Nanobody variants against an Anaerococcus PTS glucose-subfamily IIA component

The starting design was a 122-residue nanobody that sat against a largely hydrophobic face of its target, the IIA component of a glucose-subfamily phosphotransferase system (PTS) from Anaerococcus. All structures here, and all gains, losses and ties, were computed rather than measured.

Target sequence: MFDFFKKKKKEEKIVSIASPVKGKVVKLEEVPDPVFAEKMVGDGFAVEPENGEVFAPVSGEVTLQPEGYHAIGIKTQEGLEVLVHFGLETVELKGEGFTPHVKVGDIVKKGDKVLSVDIEKIKDKVPSIITPCIVANLEENILSEINFDANCGKEVQTVTIAE

Starting nanobody: QVQLQESGGGLVQAGGSLRLSCAVSGSISGIRSFDWYRQAPGKQRELVASLLAGRSTKYADSVKGRFTITRDNAKNTVYLQMNSLKPEDTAVYYCHAVELRLGRDFGIRRYWGQGTQVTVSS

Here is the predicted structure of the unmutated complex.
Amino acid sequence: MFDFFKKKKKEEKIVSIASPVKGKVVKLEEVPDPVFAEKMVGDGFAVEPENGEVFAPVSGEVTLQPEGYHAIGIKTQEGLEVLVHFGLETVELKGEGFTPHVKVGDIVKKGDKVLSVDIEKIKDKVPSIITPCIVANLEENILSEINFDANCGKEVQTVTIAE
Amino acid sequence: QVQLQESGGGLVQAGGSLRLSCAVSGSISGIRSFDWYRQAPGKQRELVASLLAGRSTKYADSVKGRFTITRDNAKNTVYLQMNSLKPEDTAVYYCHAVELRLGRDFGIRRYWGQGTQVTVSS
């Protein structure tokens, strides 16, 4: 009776993760760095970028932005920490080629522009411009299969929040 | 800061076994994985085994079923049990750890031991 009513009102909370950059969506395992490919820092997908315009994959608060701007972390209201890491070893560029459009503490909506990267300036200075997008604290939550047909702004994966 | 020190390497005949140890000291709060890499003469360093913070393990195809990574939390030691050793397993073996710092002090940090030689004779 009371439990039946609660069951009917309980819907799964689902967080949609959009591709943050124009380009081909690939499996994390295709990233040529074991830190990402073996999911040492989280699970998700990667994009082979066609340009350097980067958009928020989720809505939330910007909680992570290193001094060189090569990564951005956004915390959703559900508490997921979603990290976009533009390129590999891009920390070594010390901000060269990176122009942020947000700062830590900002509230962003999915699809807001967060970073511009001058790919032509940096692509020959790093091993790869492949860009992981991961959930750093997935824990018991359920990450969907990858939609490989998604492009910038389109849903690539969902996270179903465990109760 | 994390410090890693390997031991247990040596000379062994093909088909034999060795257990490598990696003593872990320092703060491990943020460590996301402990790993073993190896580097054979004239080759690039390659990942052999990983133990992730969620306790899942991963292995290179060349060592699956023969090598086992484990951790003893009480001793702060990571092990690599190597069975059915082959001459192609000859390499310097390195203990490795990945730390992820989240928030405003973001950083992915990698820590390496000094390495221990494993030589498998035919």

Residues are numbered sequentially along each chain, not by an antibody scheme. The target's Met40 was surrounded by the nanobody's Ser33 and Asp35 (CDR1), Leu47 (framework), Leu52 (CDR2) and Val98 (CDR3). The rest of CDR3 spread across the target's Val35, Phe36 and Val41 and reached as far as Leu64 and Val104. The nanobody's Arg32 and Lys58 supplied polar contacts. Each variant was made from, and compared with, the best design up to that point, called the working design.

Variant 1. Lys58Arg changed a CDR2 residue that formed a salt bridge with the target's Glu38 and a hydrogen bond to its backbone. Predicted binding was about the same, and Lys58 stayed. Arginine kept the hydrogen bond but lost the salt bridge and brought its positive charge near the target's Lys39. That salt bridge was apparently dispensable.

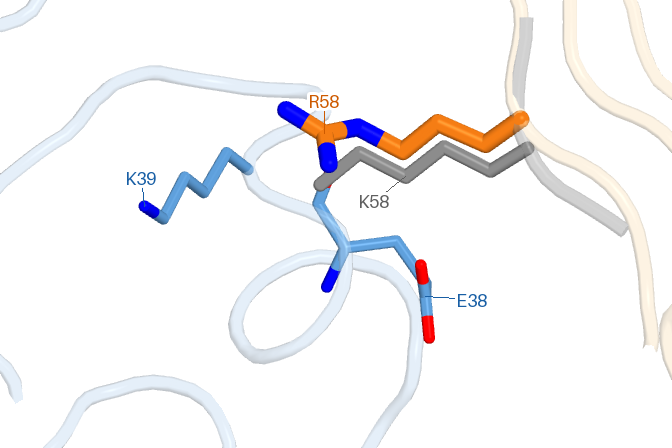
Lys58Arg beside the target's Glu38 and Lys39, with the old side chain gray, the new one orange and target residues blue. The close-ups each come from a single predicted structure, whose polar contacts are dashed; the text follows the consensus of the predictions, so the two can differ.

Variant 2. Ser33Arg put a long, charged side chain in CDR1, where serine had rested against the target's Met40. The variant was a far poorer predicted binder and was dropped. It could not be placed reliably on the target; the space beside Met40 was probably ill suited to bulk or charge.

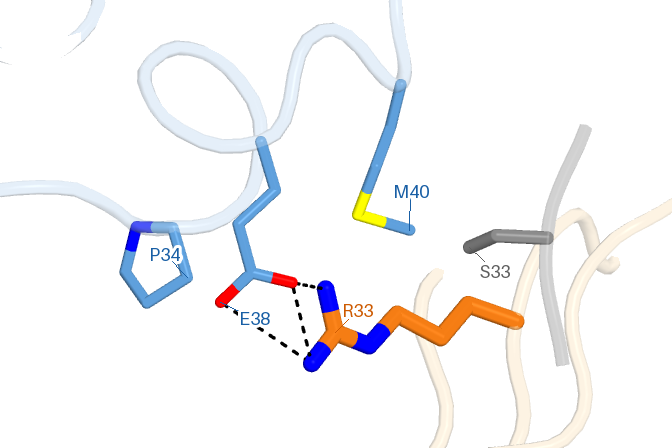
Ser33Arg with the target's Pro34, Glu38 and Met40.

Variant 3. Leu100Ala shortened a CDR3 side chain that lay against the target's Val41. This was predicted to weaken binding greatly, so leucine was kept. No dependable model of the complex emerged, but a lone methyl group likely could not reach the hydrophobic surface that leucine had covered.

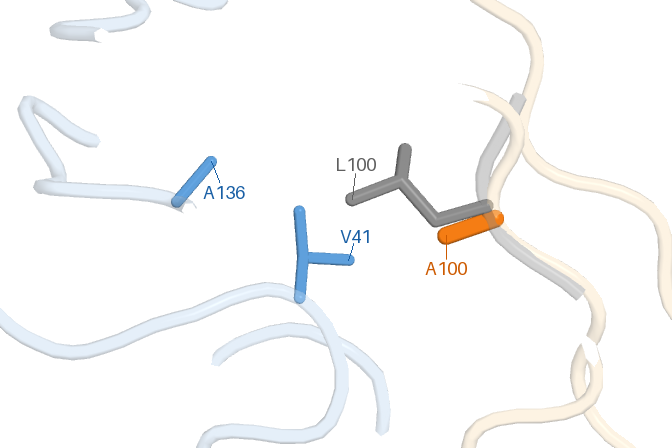
Leu100Ala near the target's Val41 and Ala136.

Variant 4. Ile108Asn placed an amide in CDR3, where isoleucine had touched the target's Phe36 and Val41. It scored far below the working design and was discarded. Its binding mode was uncertain. Asparagine presumably gave up nonpolar contact, and these hydrocarbon side chains offered it no hydrogen bonds in return.

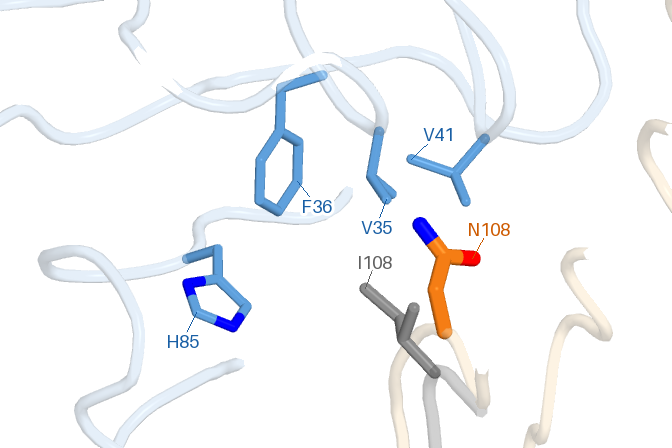
Ile108Asn laid onto the earlier design's pose, with the target's Val35, Phe36, Val41 and His85.

Variant 5. Arg110Gln replaced a charged CDR3 residue in contact with the target's Val35. The result was a better predicted binder and became the working design. Glutamine still met Val35, and elsewhere the nanobody's Leu102 gained contact with the target's Leu64. A shorter, neutral side chain may have suited the valine better and let the loop settle differently.

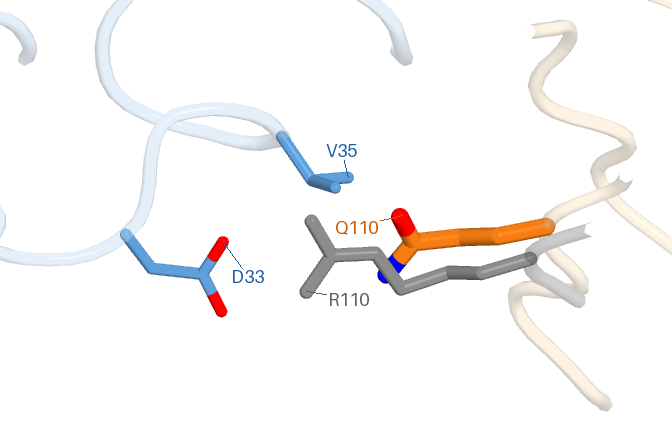
Arg110Gln near the target's Asp33 and Val35.

Variant 6. Ser33Asp introduced a negative charge at the serine beside the target's Met40. The edit was expected to reduce affinity sharply and was not kept. The model gave no trustworthy placement. Since arginine had fared similarly, the likely problem was added size or charge of either sign against a nonpolar methionine.

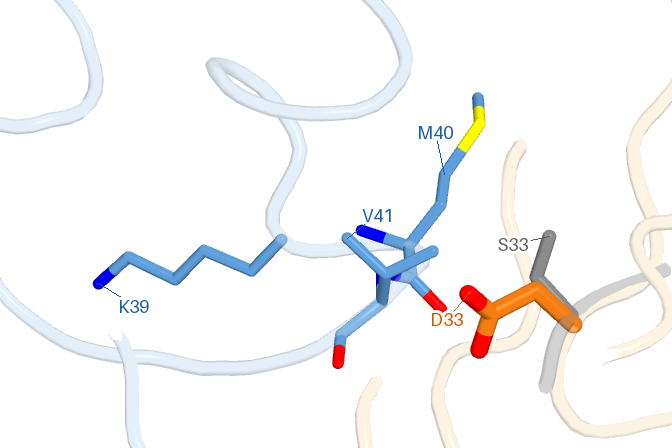
Ser33Asp laid onto the earlier design's pose, with the target's Lys39, Met40 and Val41.

Variant 7. Ile108Val removed one carbon from a side chain that, in the working design, leaned on the target's Phe36. Conservative as it was, this was predicted to diminish binding severely, and Ile108 remained. The complex could not be modelled with confidence. Together with the asparagine result, this suggested that the position needed isoleucine's reach as well as its hydrophobicity.

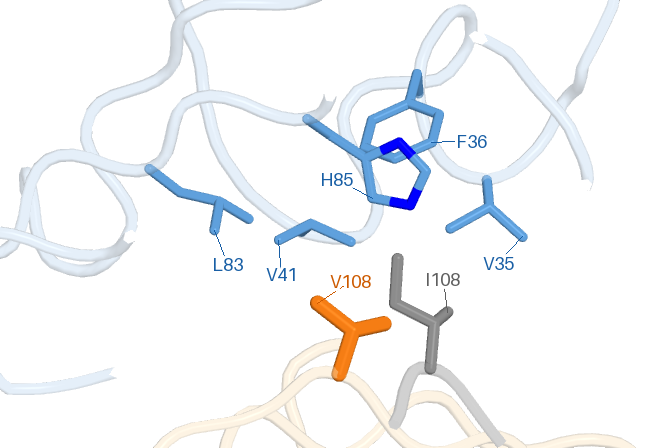
Ile108Val among the target's Val35, Phe36, Val41, Leu83 and His85.

Variant 8. Val98Pro altered a residue at the base of CDR3 that spanned the target's Val35 and Met40. The variant scored far below the working design and was set aside. Proline still touched Met40 but lost Val35, and the nanobody's Ser33 came away from Met40. Its ring, which restricts the backbone and removes an amide hydrogen, may have distorted this part of the interface.

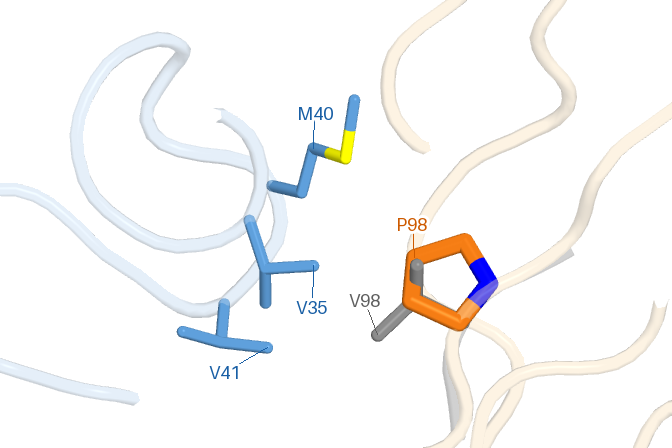
Val98Pro with the target's Val35, Met40 and Val41.

Variant 9. Gln110Tyr put an aromatic ring where glutamine met the target's Val35. A large loss of affinity was expected, so glutamine stayed. No reliable bound arrangement was found. The flexible arginine and glutamine had both been accommodated here, so a broad, rigid ring was probably the wrong shape.

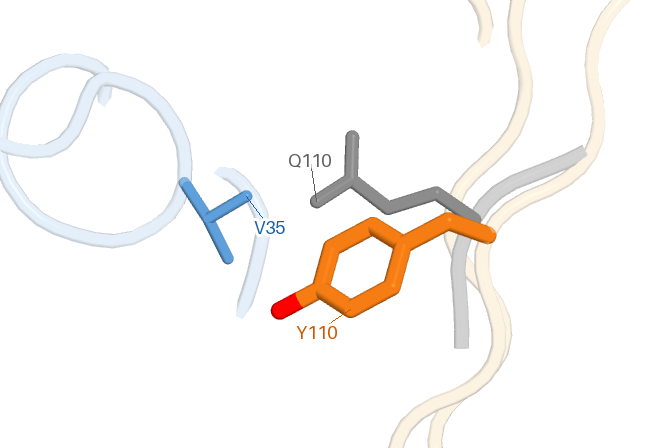
Gln110Tyr laid onto the earlier design's pose, beside the target's Val35.

Variant 10. Val98Gly removed the side chain that contacted the target's Val35 and Met40. This made a much poorer predicted binder, which was not carried forward. Its position on the target was unresolved. Glycine likely left a gap between the two hydrophobic residues and may also have loosened the base of CDR3.

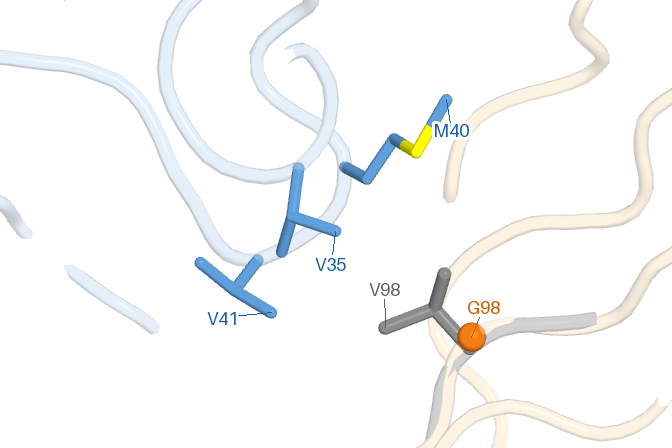
Val98Gly laid onto the earlier design's pose, with the target's Val35, Met40 and Val41.

Variant 11. Arg32Lys exchanged basic residues in CDR1, where arginine hydrogen-bonded to the backbone of the target's Ala136. The variant scored about level with the working design, which kept Arg32. Lysine made the same hydrogen bond and also lay against the target's Val41, so another long, flexible side chain seemed able to do the job.

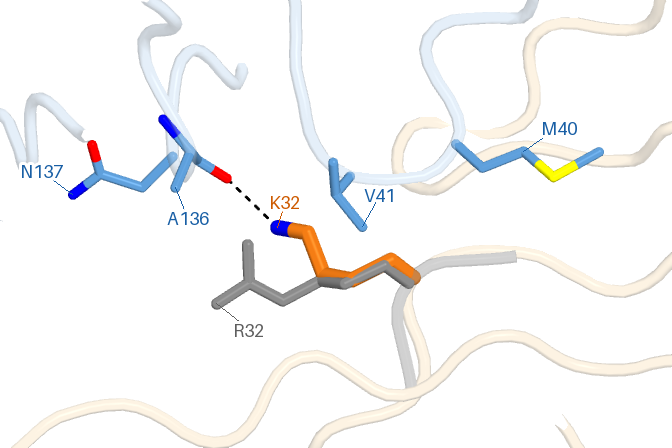
Arg32Lys near the target's Met40, Val41, Ala136 and Asn137.

Variant 12. Leu100Met changed a leucine that, in the working design, only grazed the target's Val41 and Ala136. The edit was predicted to strengthen binding and joined Gln110 in the working design. Methionine made fuller contact with Val41. Its longer, unbranched chain probably reached a surface that leucine covered less well and alanine would have missed.

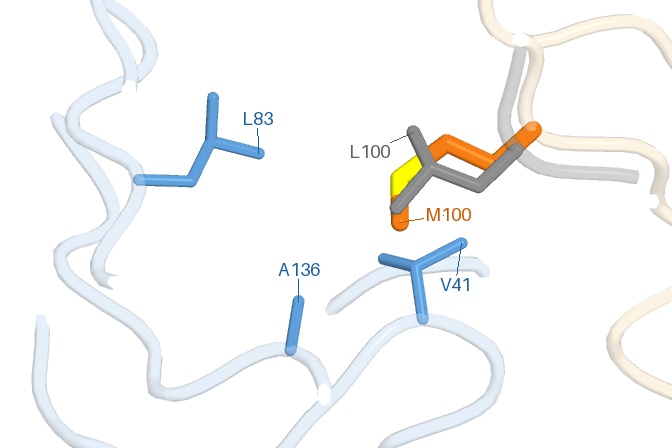
Leu100Met with the target's Val41, Leu83 and Ala136.

Variant 13. Val98Leu enlarged the side chain lying against the target's Val35 and Met40. Binding was predicted to weaken greatly, and valine was retained. The model did not settle on a credible complex. With proline, glycine and leucine all far poorer, the site appeared to need valine's particular size and branching close to the backbone.

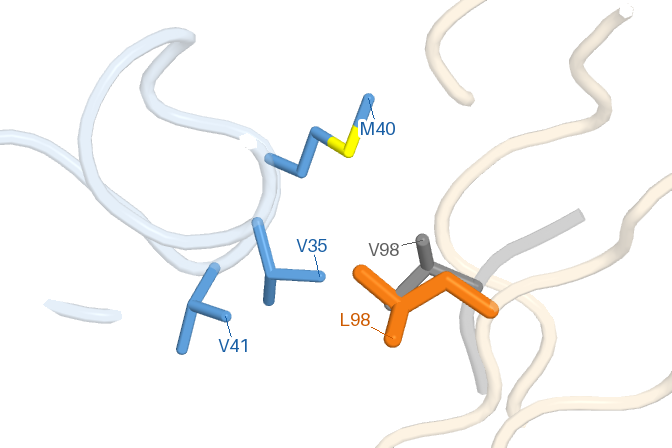
Val98Leu with the target's Val35, Met40 and Val41.

Variant 14. Leu102Ser put a small polar residue at a CDR3 position that by then only brushed the target's Leu64 and Glu81. Expected affinity was essentially unchanged, and Leu102 stayed. Serine remained in light contact with Leu64, suggesting that the leucine had contributed little in this design.

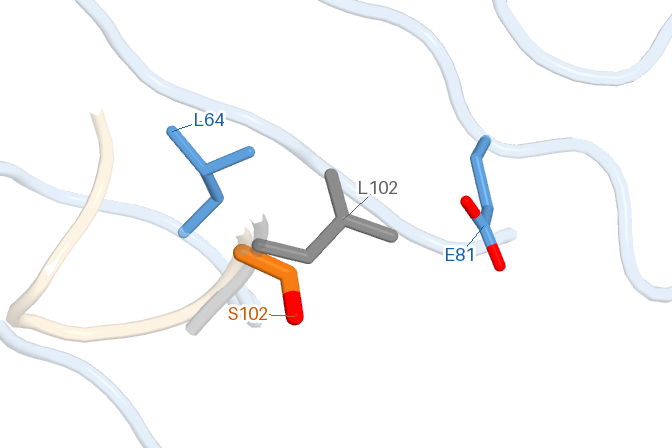
Leu102Ser near the target's Leu64 and Glu81.

Variant 15. Arg32Leu replaced an arginine that now lay along the target's Val41 while still hydrogen-bonding to the Ala136 backbone. The variant was a far poorer predicted binder and was dropped. It had no well-defined placement. Leucine's side chain could not make that hydrogen bond, but its shorter, branched shape may have mattered as much or more.

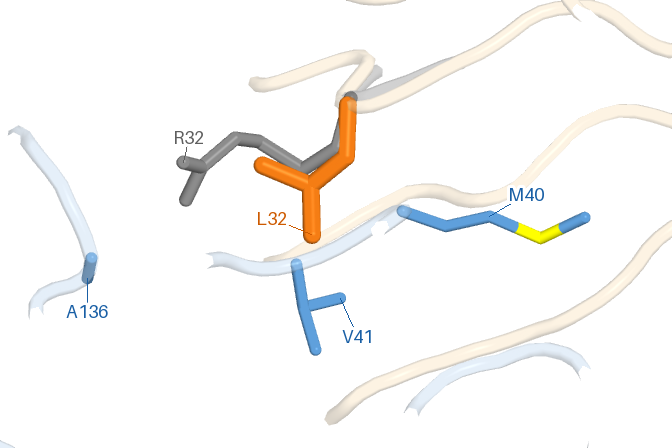
Arg32Leu laid onto the earlier design's pose, with the target's Met40, Val41 and Ala136.

Variant 16. Phe106Gly removed a CDR3 ring that contacted the target's Leu64, Pro66, Ala71, Leu83 and His85. The edit was predicted to boost binding and entered the working design. Glycine only skimmed the target's Leu64, Gln65 and Pro66. However, the nanobody's Met100 gained contact with the target's Leu64 and Ala136, and its Arg32 traded the Ala136 hydrogen bond for a salt bridge with the target's Glu81. Losing the ring, or gaining backbone freedom, may have let the loops seat better; an extensive contact need not be a favorable one.

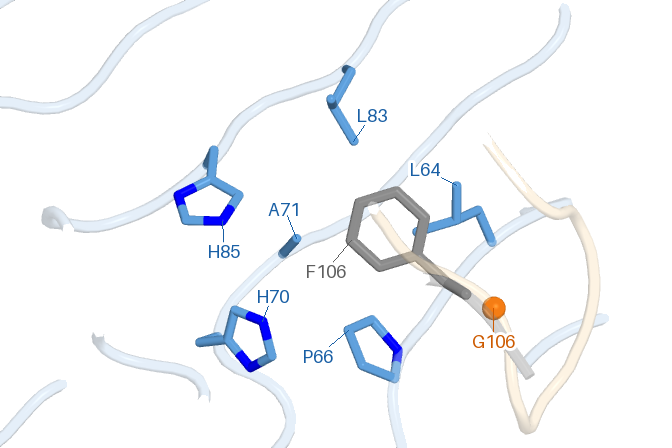
Phe106Gly with the target's Leu64, Pro66, His70, Ala71, Leu83 and His85.

Variant 17. Gly107Lys added a long, charged side chain at a CDR3 position that lightly touched the target's Leu64. It scored far below the working design, so Gly107 was kept. The nanobody shifted, bringing Lys107 against the target's Val91, Arg32 against Met40, Leu102 against Leu83 and Arg101 into a salt bridge with Glu81. In exchange, Arg32 lost its own bridge to Glu81, Lys58 its hydrogen bond to the target's Glu38, and Val98 its contact with the target's Val35. The previous arrangement probably depended on glycine's small size or flexibility.

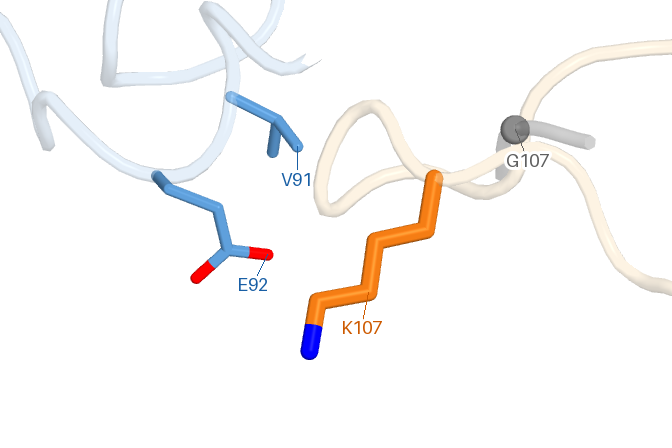
Gly107Lys with the old binder laid onto the new pose, near the target's Val91 and Glu92.

Variant 18. Arg32Met removed the charge from a residue that lay along the target's Val41 and formed a salt bridge with its Glu81. Predicted binding hardly moved, and Arg32 stayed. Methionine kept the Val41 contact and added the target's Ala136, apparently offsetting the lost salt bridge. Set beside lysine and leucine, this pointed to a long, unbranched chain mattering more than charge, although the three were tried in different working designs.

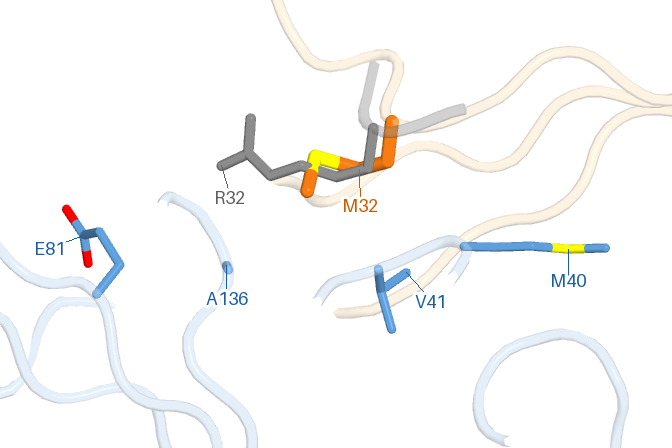
Arg32Met with the target's Met40, Val41, Glu81 and Ala136.

The best design overall was variant 16, carrying Leu100Met+Phe106Gly+Arg110Gln. It was a far better predicted binder than the starting nanobody, and its interface was modelled with confidence.

Final nanobody: QVQLQESGGGLVQAGGSLRLSCAVSGSISGIRSFDWYRQAPGKQRELVASLLAGRSTKYADSVKGRFTITRDNAKNTVYLQMNSLKPEDTAVYYCHAVEMRLGRDGGIRQYWGQGTQVTVSS

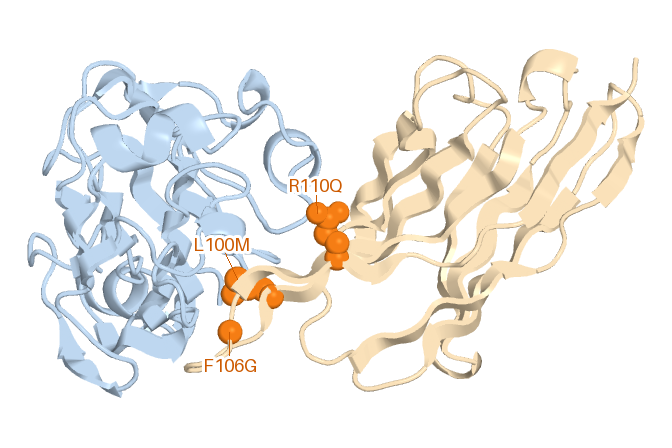
The whole final complex, with the target pale blue, the nanobody pale orange and the side chains that differ from the start as orange spheres.

The predictions favored a close, mostly nonpolar fit around the target's Met40 and Val41 and the helical Val35 and Phe36. In the final model, the nanobody's Ser33, Asp35, Tyr37, Leu47, Leu52 and Val98 enclosed Met40, while Ile108 covered Phe36, Val41 and Leu83. On the nanobody, the preferred choices were small, neutral serine at 33, valine at 98, isoleucine at 108 and flexible, neutral glutamine at 110, facing the target's Val35.

Toward the target's Leu64, the predictions favored the hydrophobic reach of methionine at nanobody position 100 and glycines at 106 and 107. In that same loop, the Gly103 backbone hydrogen-bonded to the backbone of the target's Thr63 and Gln65, while Asp105 sat near the like-charged Glu67 of the target; neither nanobody residue was varied. Position 32 accepted long, unbranched side chains, 58 took lysine or arginine, and 102 tolerated serine. Neither salt bridge, to the target's Glu38 or Glu81, appeared essential.

The predictions argued against charged replacements at nanobody position 33, resizing Val98 or making it proline, shortening 100 or 108, leucine at 32, lysine at 107 and tyrosine at 110. Most of those variants had no reliable bound structure, so the structural reasons for avoiding them remained inferences.